Reshaping a minibinder for a transfer agent protein

The surface that this binder covers is built mostly from helices, with leucine, valine, alanine and phenylalanine side chains lying beside a few acidic residues and short loops. It belongs to the Transfer Agent protein from Alphaproteobacteria, and the binder is a helical miniprotein of 89 residues.

Target sequence: MMVNRQRGEVAATLNGREMRLCLTLGALAELEEALGADDLGQLVAKFSAGHMKTDELTAVIAAGLRGAGNDVSMDEVRKMQCEGGVGGMVKLAADLLAATFGTGADAA

Starting binder sequence: SSLERLKRLLREVIEAAERGSPDYERKARKLRRALRESEEVAEFAKILEEFRKRRRPSPKLKEFYRRMFAGILALAIMRAAGEPVEENQ

The predicted pose of the binder on its target:
Amino acid sequence: MMVNRQRGEVAATLNGREMRLCLTLGALAELEEALGADDLGQLVAKFSAGHMKTDELTAVIAAGLRGAGNDVSMDEVRKMQCEGGVGGMVKLAADLLAATFGTGADAA
Amino acid sequence: SSLERLKRLLREVIEAAERGSPDYERKARKLRRALRESEEVAEFAKILEEFRKRRRPSPKLKEFYRRMFAGILALAIMRAAGEPVEENQ
Repeated sequence: MMVNRQRGEVAATLNGREMRLCLTLGALAELEEALGADDLGQLVAKFSAGHMKTDELTAVIAAGLRGAGNDVSMDEVRKMQCEGGVGGMVKLAADLLAATFGTGADAA
Repeated sequence: SSLERLKRLLREVIEAAERGSPDYERKARKLRRALRESEEVAEFAKILEEFRKRRRPSPKLKEFYRRMFAGILALAIMRAAGEPVEENQ
């Protein structure tokens, strides 16, 4: 599977299949609503302290899957097995968000 | 301090976005780089939230806030989760 990391695309193995993920600006808007971006400082402090919930990881991954054109619900993603388990989910979420931050999308 | 520099850079990016300045992209990249190097991401997130609440955002500024949201979450997750994850990845 080919991905363009400069456009914010990442690949992951979910349920033994390689899938493409991308947090488009629309997917990011949905994610902000799901995570409650109105209290961003508190959310960041919680994540920095290692108190990230599985549903929050799932929301990031689901937004990325939907942004890449996969027709999946939150419940479907919650049931998926990510390579590496919860640790793999954390790495995937971080990679996806970092790729969106401009490491891959806005690089000159 | 690192936080005072971040706050200054943030104000500059917001002003550039509001004016449609050709310098916006350069200033945004400068802020992103400084943030990747900073240890004060949670404190910066609080400042970002305060700025966002006090302003009526243009489409450009909305895009900027969304990307910053993703970036500061990525930094928080990487630092908390990863003894194996590199600093400022």

Every structure and every verdict on binding here comes from computation rather than measurement. In the starting model, the binder meets the target through its second, third and fourth helices. Each round makes one change to the best design so far, and the change is carried forward only if predicted binding improves.

The first round tests A70E, and predicted affinity for the target falls sharply. Ala70, in the binder's fourth helix, rests against target Thr100, whereas the glutamate variant cannot be placed on the target with confidence. A longer, charged side chain is probably hard to bury here, although no reliable structure is available to confirm this. Alanine stays.

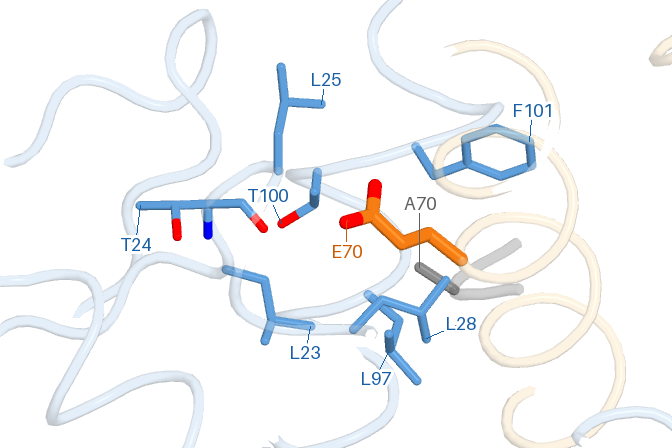
A70E near target Leu28, Leu97 and Thr100, with the old side chain in gray, the new one in orange and target residues in blue. Dashes in these pictures mark polar contacts in a single prediction; the text follows the consensus of the predictions, so the two can differ.

Computationally, the binder carrying L35I binds comparably to the starting design. Leu35, in the binder's second helix, only grazes target Phe101, and isoleucine makes no consistent contact. Exchanging similar hydrophobic side chains at the margin of the interface seems to matter little, and leucine is retained.

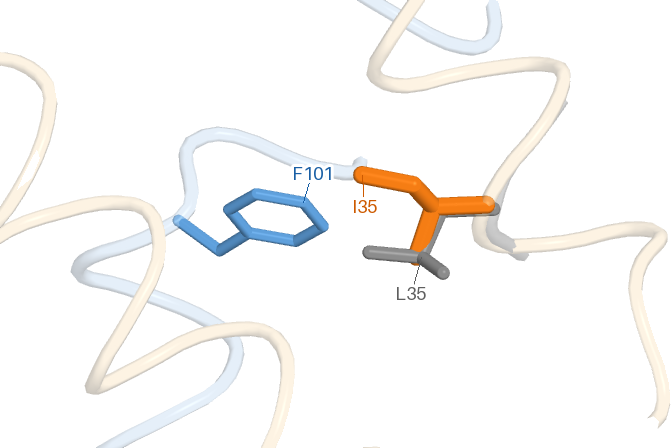
L35I beside target Phe101.

Relative to the starting design, R36H gives a better predicted binder. Arg36, also in the binder's second helix, lies against target Phe101, while the shorter histidine only brushes it. Binder Ala45 also loses contact with target Val44, so the contacts do not explain the gain. The His36 variant becomes the best design so far.

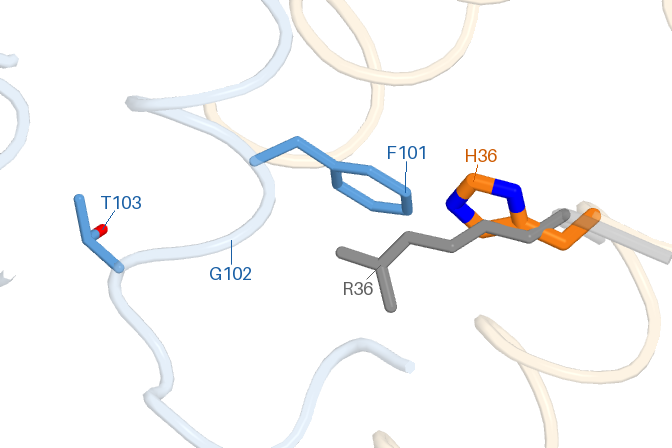
R36H with target Phe101, Gly102 and Thr103.

The next round tests G71K, and predicted affinity worsens greatly. At this position in the fourth helix, glycine and lysine alike make only glancing contact with target Phe101. The losses appear elsewhere, as binder Arg32, Arg66 and Phe69 part from target Phe101, Leu28 and Leu31, respectively. Making room for a long, charged side chain where there was none may disturb the surrounding fit. Glycine is kept.

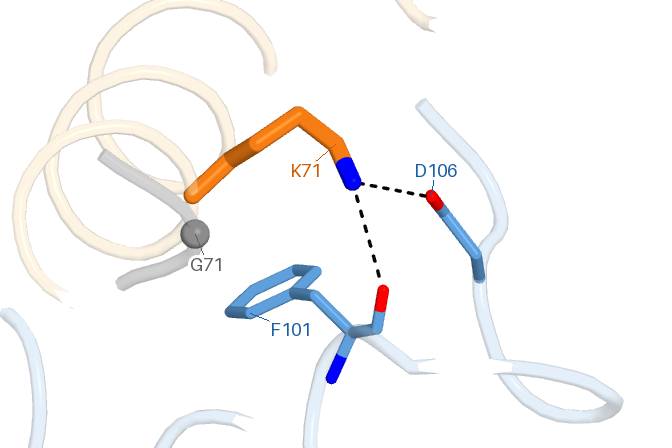
G71K with target Phe101 and Asp106.

In the model, the binder carrying R66Y binds more favorably than the best design so far. Arg66, in the binder's fourth helix, lies across target Leu25 and Leu28. Tyrosine keeps those contacts and also reaches target Ala29. Its broad, uncharged ring plausibly covers this nonpolar patch better than a flexible, charged arginine does. Although binder Glu49 and Phe69 lose packing against target loop residues Asp39 and Ala37, the change is carried forward alongside R36H.

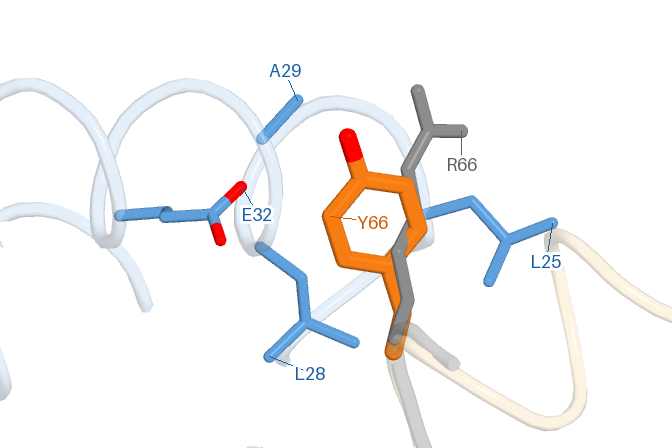
R66Y with target Leu25, Leu28, Ala29 and Glu32.

Compared with the R36H/R66Y design, A45W makes a much poorer predicted binder. Binder Ala45, in the third helix, sits against target Leu40, while tryptophan meets target Gly41 and Val44 instead. Nearby, binder Val41 and Ala42 lose their packing on the same target helix. The bulky ring appears to hold the two helices apart, and the change is dropped.

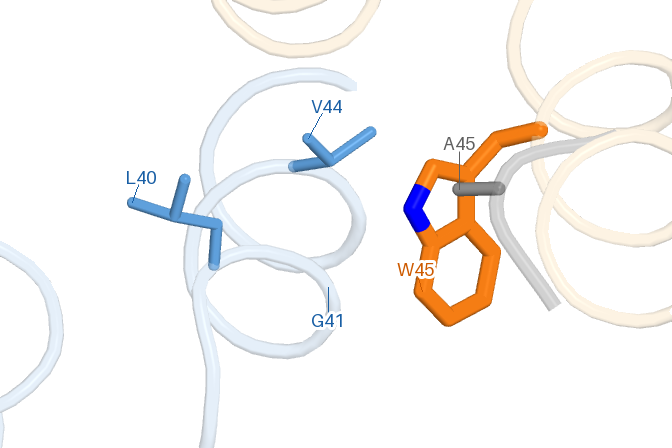
A45W with target Leu40, Gly41 and Val44.

With E63L, predicted affinity is maintained. Glu63, in the binder's fourth helix, leans on target Leu25, but leucine scarcely reaches it, while binder Tyr66 gains contact with target Glu32. A hydrophobic replacement next to a hydrophobic target residue seems to offer little unless their shapes actually meet. Glutamate remains.

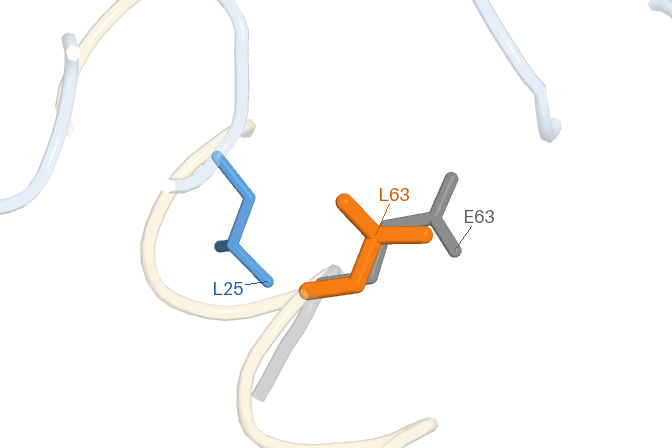
E63L beside target Leu25.

The binder carrying Y66I is computed to bind far less favorably than the best design so far. Isoleucine still touches target Leu25 and Leu28 but does not extend to Ala29, and binder Phe69 loses contact with target Leu31. This suggests that the patch rewards the reach and flat shape of tyrosine more than hydrophobicity alone. Tyrosine stays.

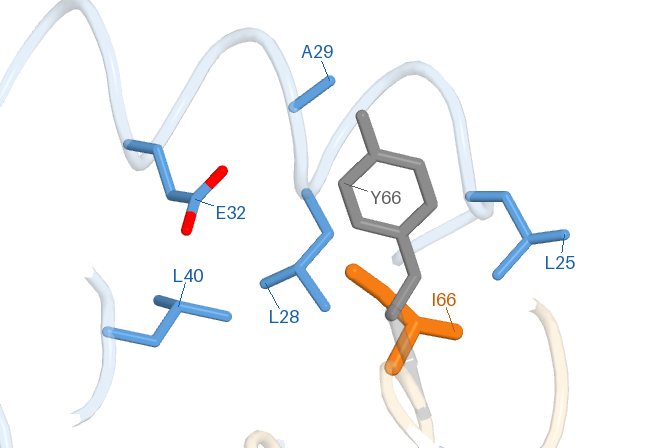
Y66I with target Leu25, Leu28, Ala29 and Glu32.

Relative to the best design so far, A70L yields a much weaker binder in the prediction. Where alanine meets target Thr100, leucine meets target Leu28, and the binder shifts on the surface. Binder Phe69 and Leu73 lose their contacts with target Leu31 and Leu97. Since an uncharged replacement fares badly just as glutamate does, size is a likely common cause. Alanine is retained.

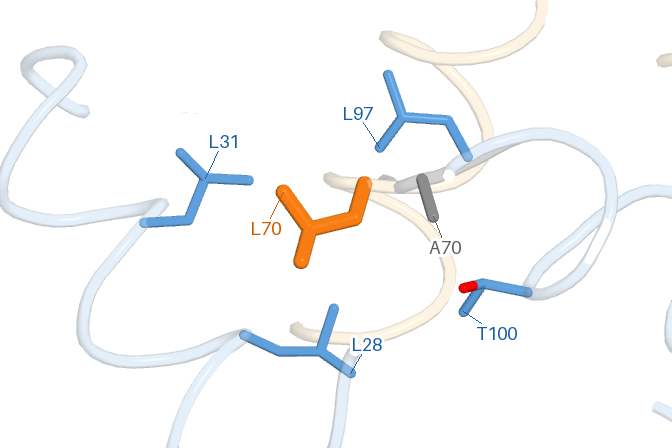
A70L with target Leu28, Leu31, Leu97 and Thr100.

The following round introduces A76V, and predicted affinity declines. Ala76, in the binder's fourth helix, fits against target Val44 and Phe47. Valine keeps only the Phe47 contact, and neighboring binder Ile77 loses its own contact with that ring. The branched side chain may crowd this spot, and a new hydrogen bond from binder Lys53 to the backbone of target Asp38 does not compensate. The change is discarded.

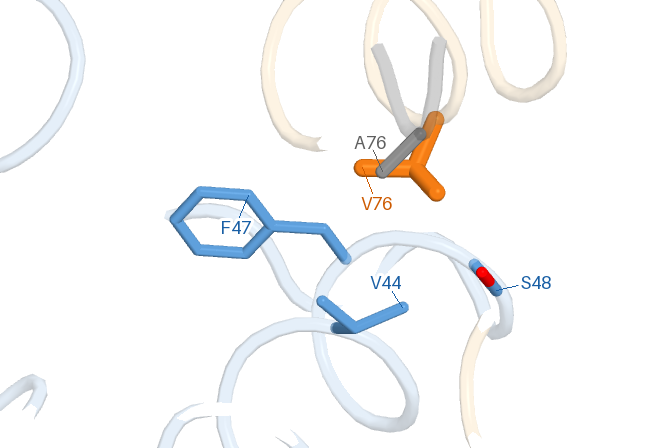
A76V with target Val44, Phe47 and Ser48.

Computationally, the binder carrying M68E binds much less well than the best design so far. Met68, in the binder's fourth helix, lies against target Phe101, and with glutamate there the model finds no trustworthy arrangement of the complex. Methionine offers a pliable, nonpolar surface to an aromatic ring, which a carboxylate presumably cannot replace. Methionine stays.

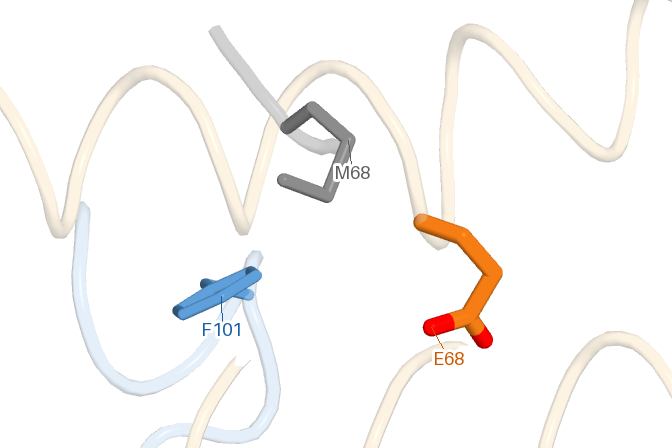
M68E beside target Phe101, with the variant laid onto the earlier design's pose.

Against the best design so far, A42P makes a poorer predicted binder. In the third helix, proline touches target Val44 and Ala45 just as alanine does. However, binder Val41 and Ala76 lose contact with target Val44, and binder Phe69 with target Leu31. Proline lacks the backbone hydrogen used in helical hydrogen bonding, so a local distortion is a reasonable explanation. Alanine is kept.

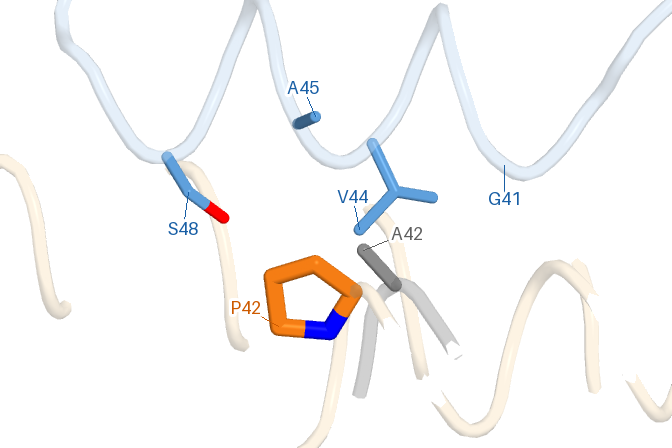
A42P with target Gly41, Val44, Ala45 and Ser48.

Next comes I72V, and predicted affinity improves. Ile72, in the binder's fourth helix, contacts target Val44, while the smaller valine contacts both Val44 and Leu40. Binder Ala45 regains target Val44, and binder Tyr65 and Tyr66 form hydrogen bonds to target Glu32. Trimming the side chain while keeping it hydrophobic may let the surfaces settle closer together. The best design so far now carries R36H/R66Y/I72V.

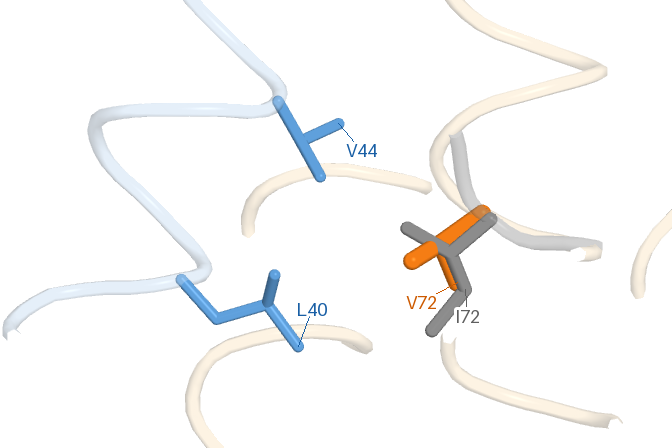
I72V with target Leu40 and Val44.

The binder carrying E25Q is modelled to bind about as well as the best design so far. Glu25, in the binder's second helix, has no lasting contact with the target, whereas glutamine touches Ala105 in a target loop. This peripheral contact apparently adds little, and the change is not adopted.

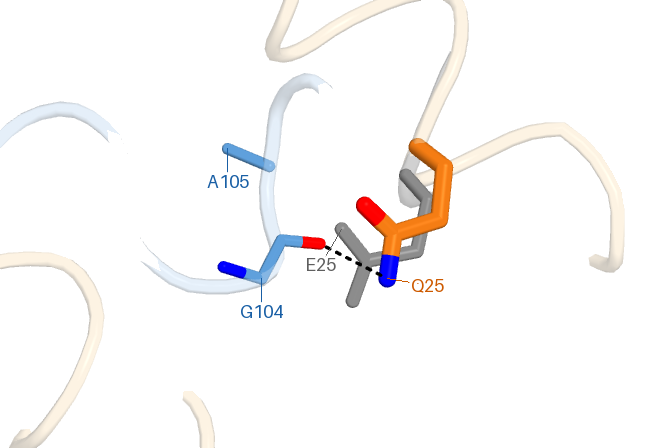
E25Q with target Gly104 and Ala105.

Relative to the best design so far, A42G gives a weaker predicted binder. Binder Ala42 nestles against target Val44 and Ala45, but glycine only skims target Gly41 and Val44. Binder Val41 loses target Val44, and the tyrosine hydrogen bonds to target Glu32 disappear. Together with the proline result, this suggests that alanine supplies both a small packing surface and a stable helix. It remains in place.

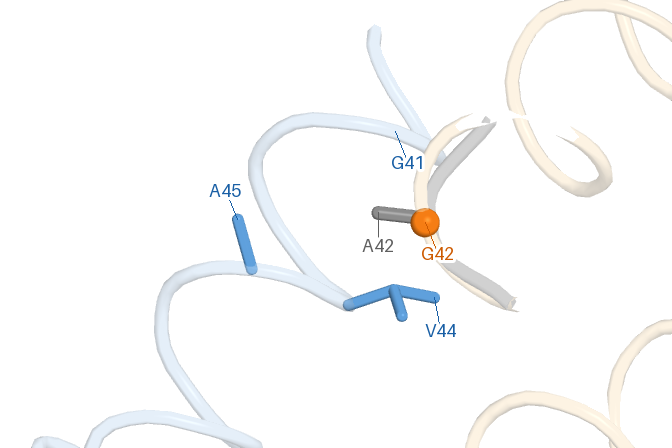
A42G with target Gly41, Val44 and Ala45.

With A45F, predicted affinity drops steeply. Phenylalanine keeps the contacts that binder Ala45 makes with target Leu40 and Val44, and adds target Gly41. Yet binder Val41 and Ala42 come away from target Val44, and binder Glu49 trades one like-charged target neighbor, Asp39, for another, Glu32. As with tryptophan, a large ring seems to make its contacts at its neighbors' expense. Alanine is retained.

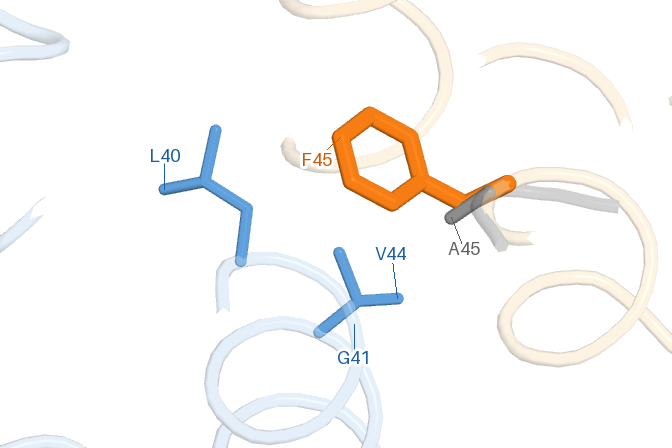
A45F with target Leu40, Gly41 and Val44.

By computation, the binder carrying Q89K binds comparably to the best design so far. This residue ends the binder's terminal loop, and neither side chain holds a contact with the target, which probably explains the indifference. Elsewhere, binder Glu25 gains contact with target Ala105 and binder Tyr65 loses its hydrogen bond to target Glu32. Glutamine stays.

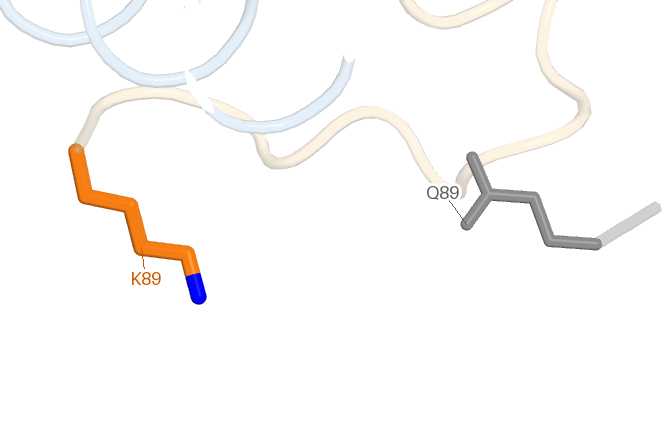
Q89K, with the old binder laid onto the new pose and no target residue close enough to be drawn.

Compared with the best design so far, I77S makes a poorer predicted binder. Ile77, in the binder's fourth helix, spans target Phe47, Met52 and Ala94, while serine reaches only Ala94. Binder Ala70 also loses contact with target Leu97. A small, polar side chain likely leaves this hydrophobic patch poorly covered, and isoleucine is kept.

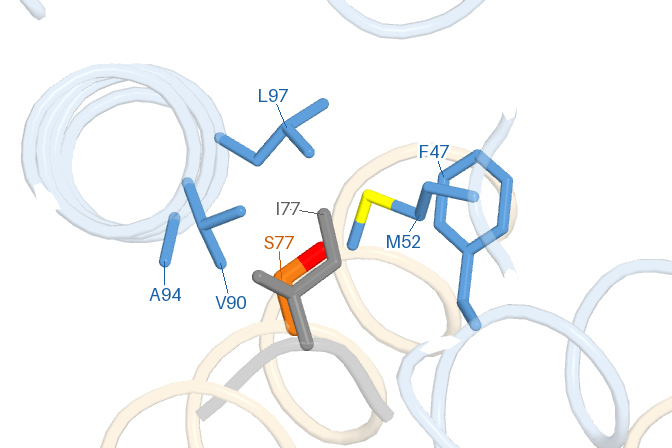
I77S with target Phe47, Met52, Ala94 and Leu97.

A further round tests A70Y, and predicted affinity worsens greatly. Binder Ala70 now sits against target Leu97 and Thr100. Tyrosine contacts target Leu28, Leu31 and Leu97 and forms a hydrogen bond to the backbone of Leu28, but binder Val41 and Ala45 lose target Val44 and Leu40. Charged, aliphatic and aromatic replacements all fare badly here, which points to a space suited to a very small side chain. Alanine stays.

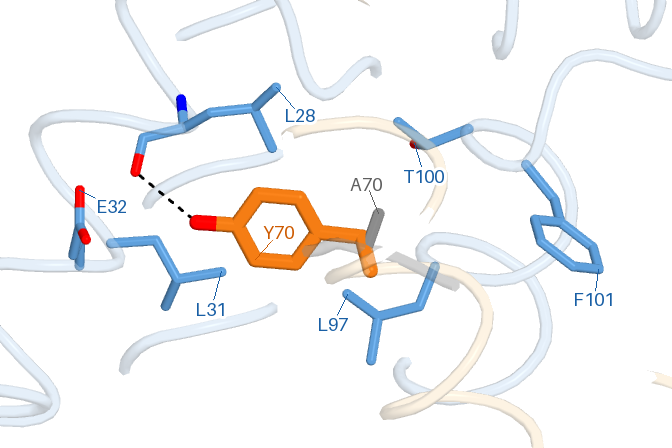
A70Y with target Leu28, Leu31, Leu97 and Thr100.

The best design overall carries R36H/R66Y/I72V. It is predicted to bind far better than the starting design, and its interface is modelled with confidence.

Final binder sequence: SSLERLKRLLREVIEAAERGSPDYERKARKLRRALHESEEVAEFAKILEEFRKRRRPSPKLKEFYYRMFAGVLALAIMRAAGEPVEENQ

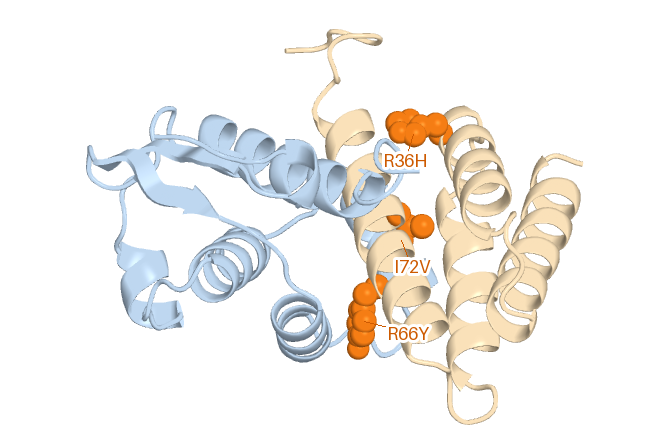
The whole final complex, with the target in pale blue, the binder in pale orange and the side chains changed by R36H/R66Y/I72V as orange spheres.

The predictions favor a binder whose fourth helix lays nonpolar side chains of well-matched size along the target. Tyrosine at binder position 66 covers target Leu25, Leu28 and Ala29 and can hydrogen bond to Glu32. Binder Met68 suits target Phe101, and binder Ile77 suits the patch formed by target Phe47, Met52 and Ala94. At binder position 72, valine is preferred to isoleucine against target Leu40 and Val44. Binder Phe69, Leu73 and Ala74 also line the interface, though no round tests them, and histidine is favored over arginine at position 36 for reasons the contacts leave open.

Where the helices approach closely, the predictions favor small binder residues: alanine at positions 42, 45, 70 and 76, and glycine at 71. They argue against added bulk at 45, 70 and 76, proline or glycine at 42, isoleucine at 66, serine at 77, and the charged replacements tried at 68, 70 and 71. The changes tried at positions 25, 35, 63 and 89 make little predicted difference. On this target, a new contact is expected to help only when the rest of the interface can still fit closely around it.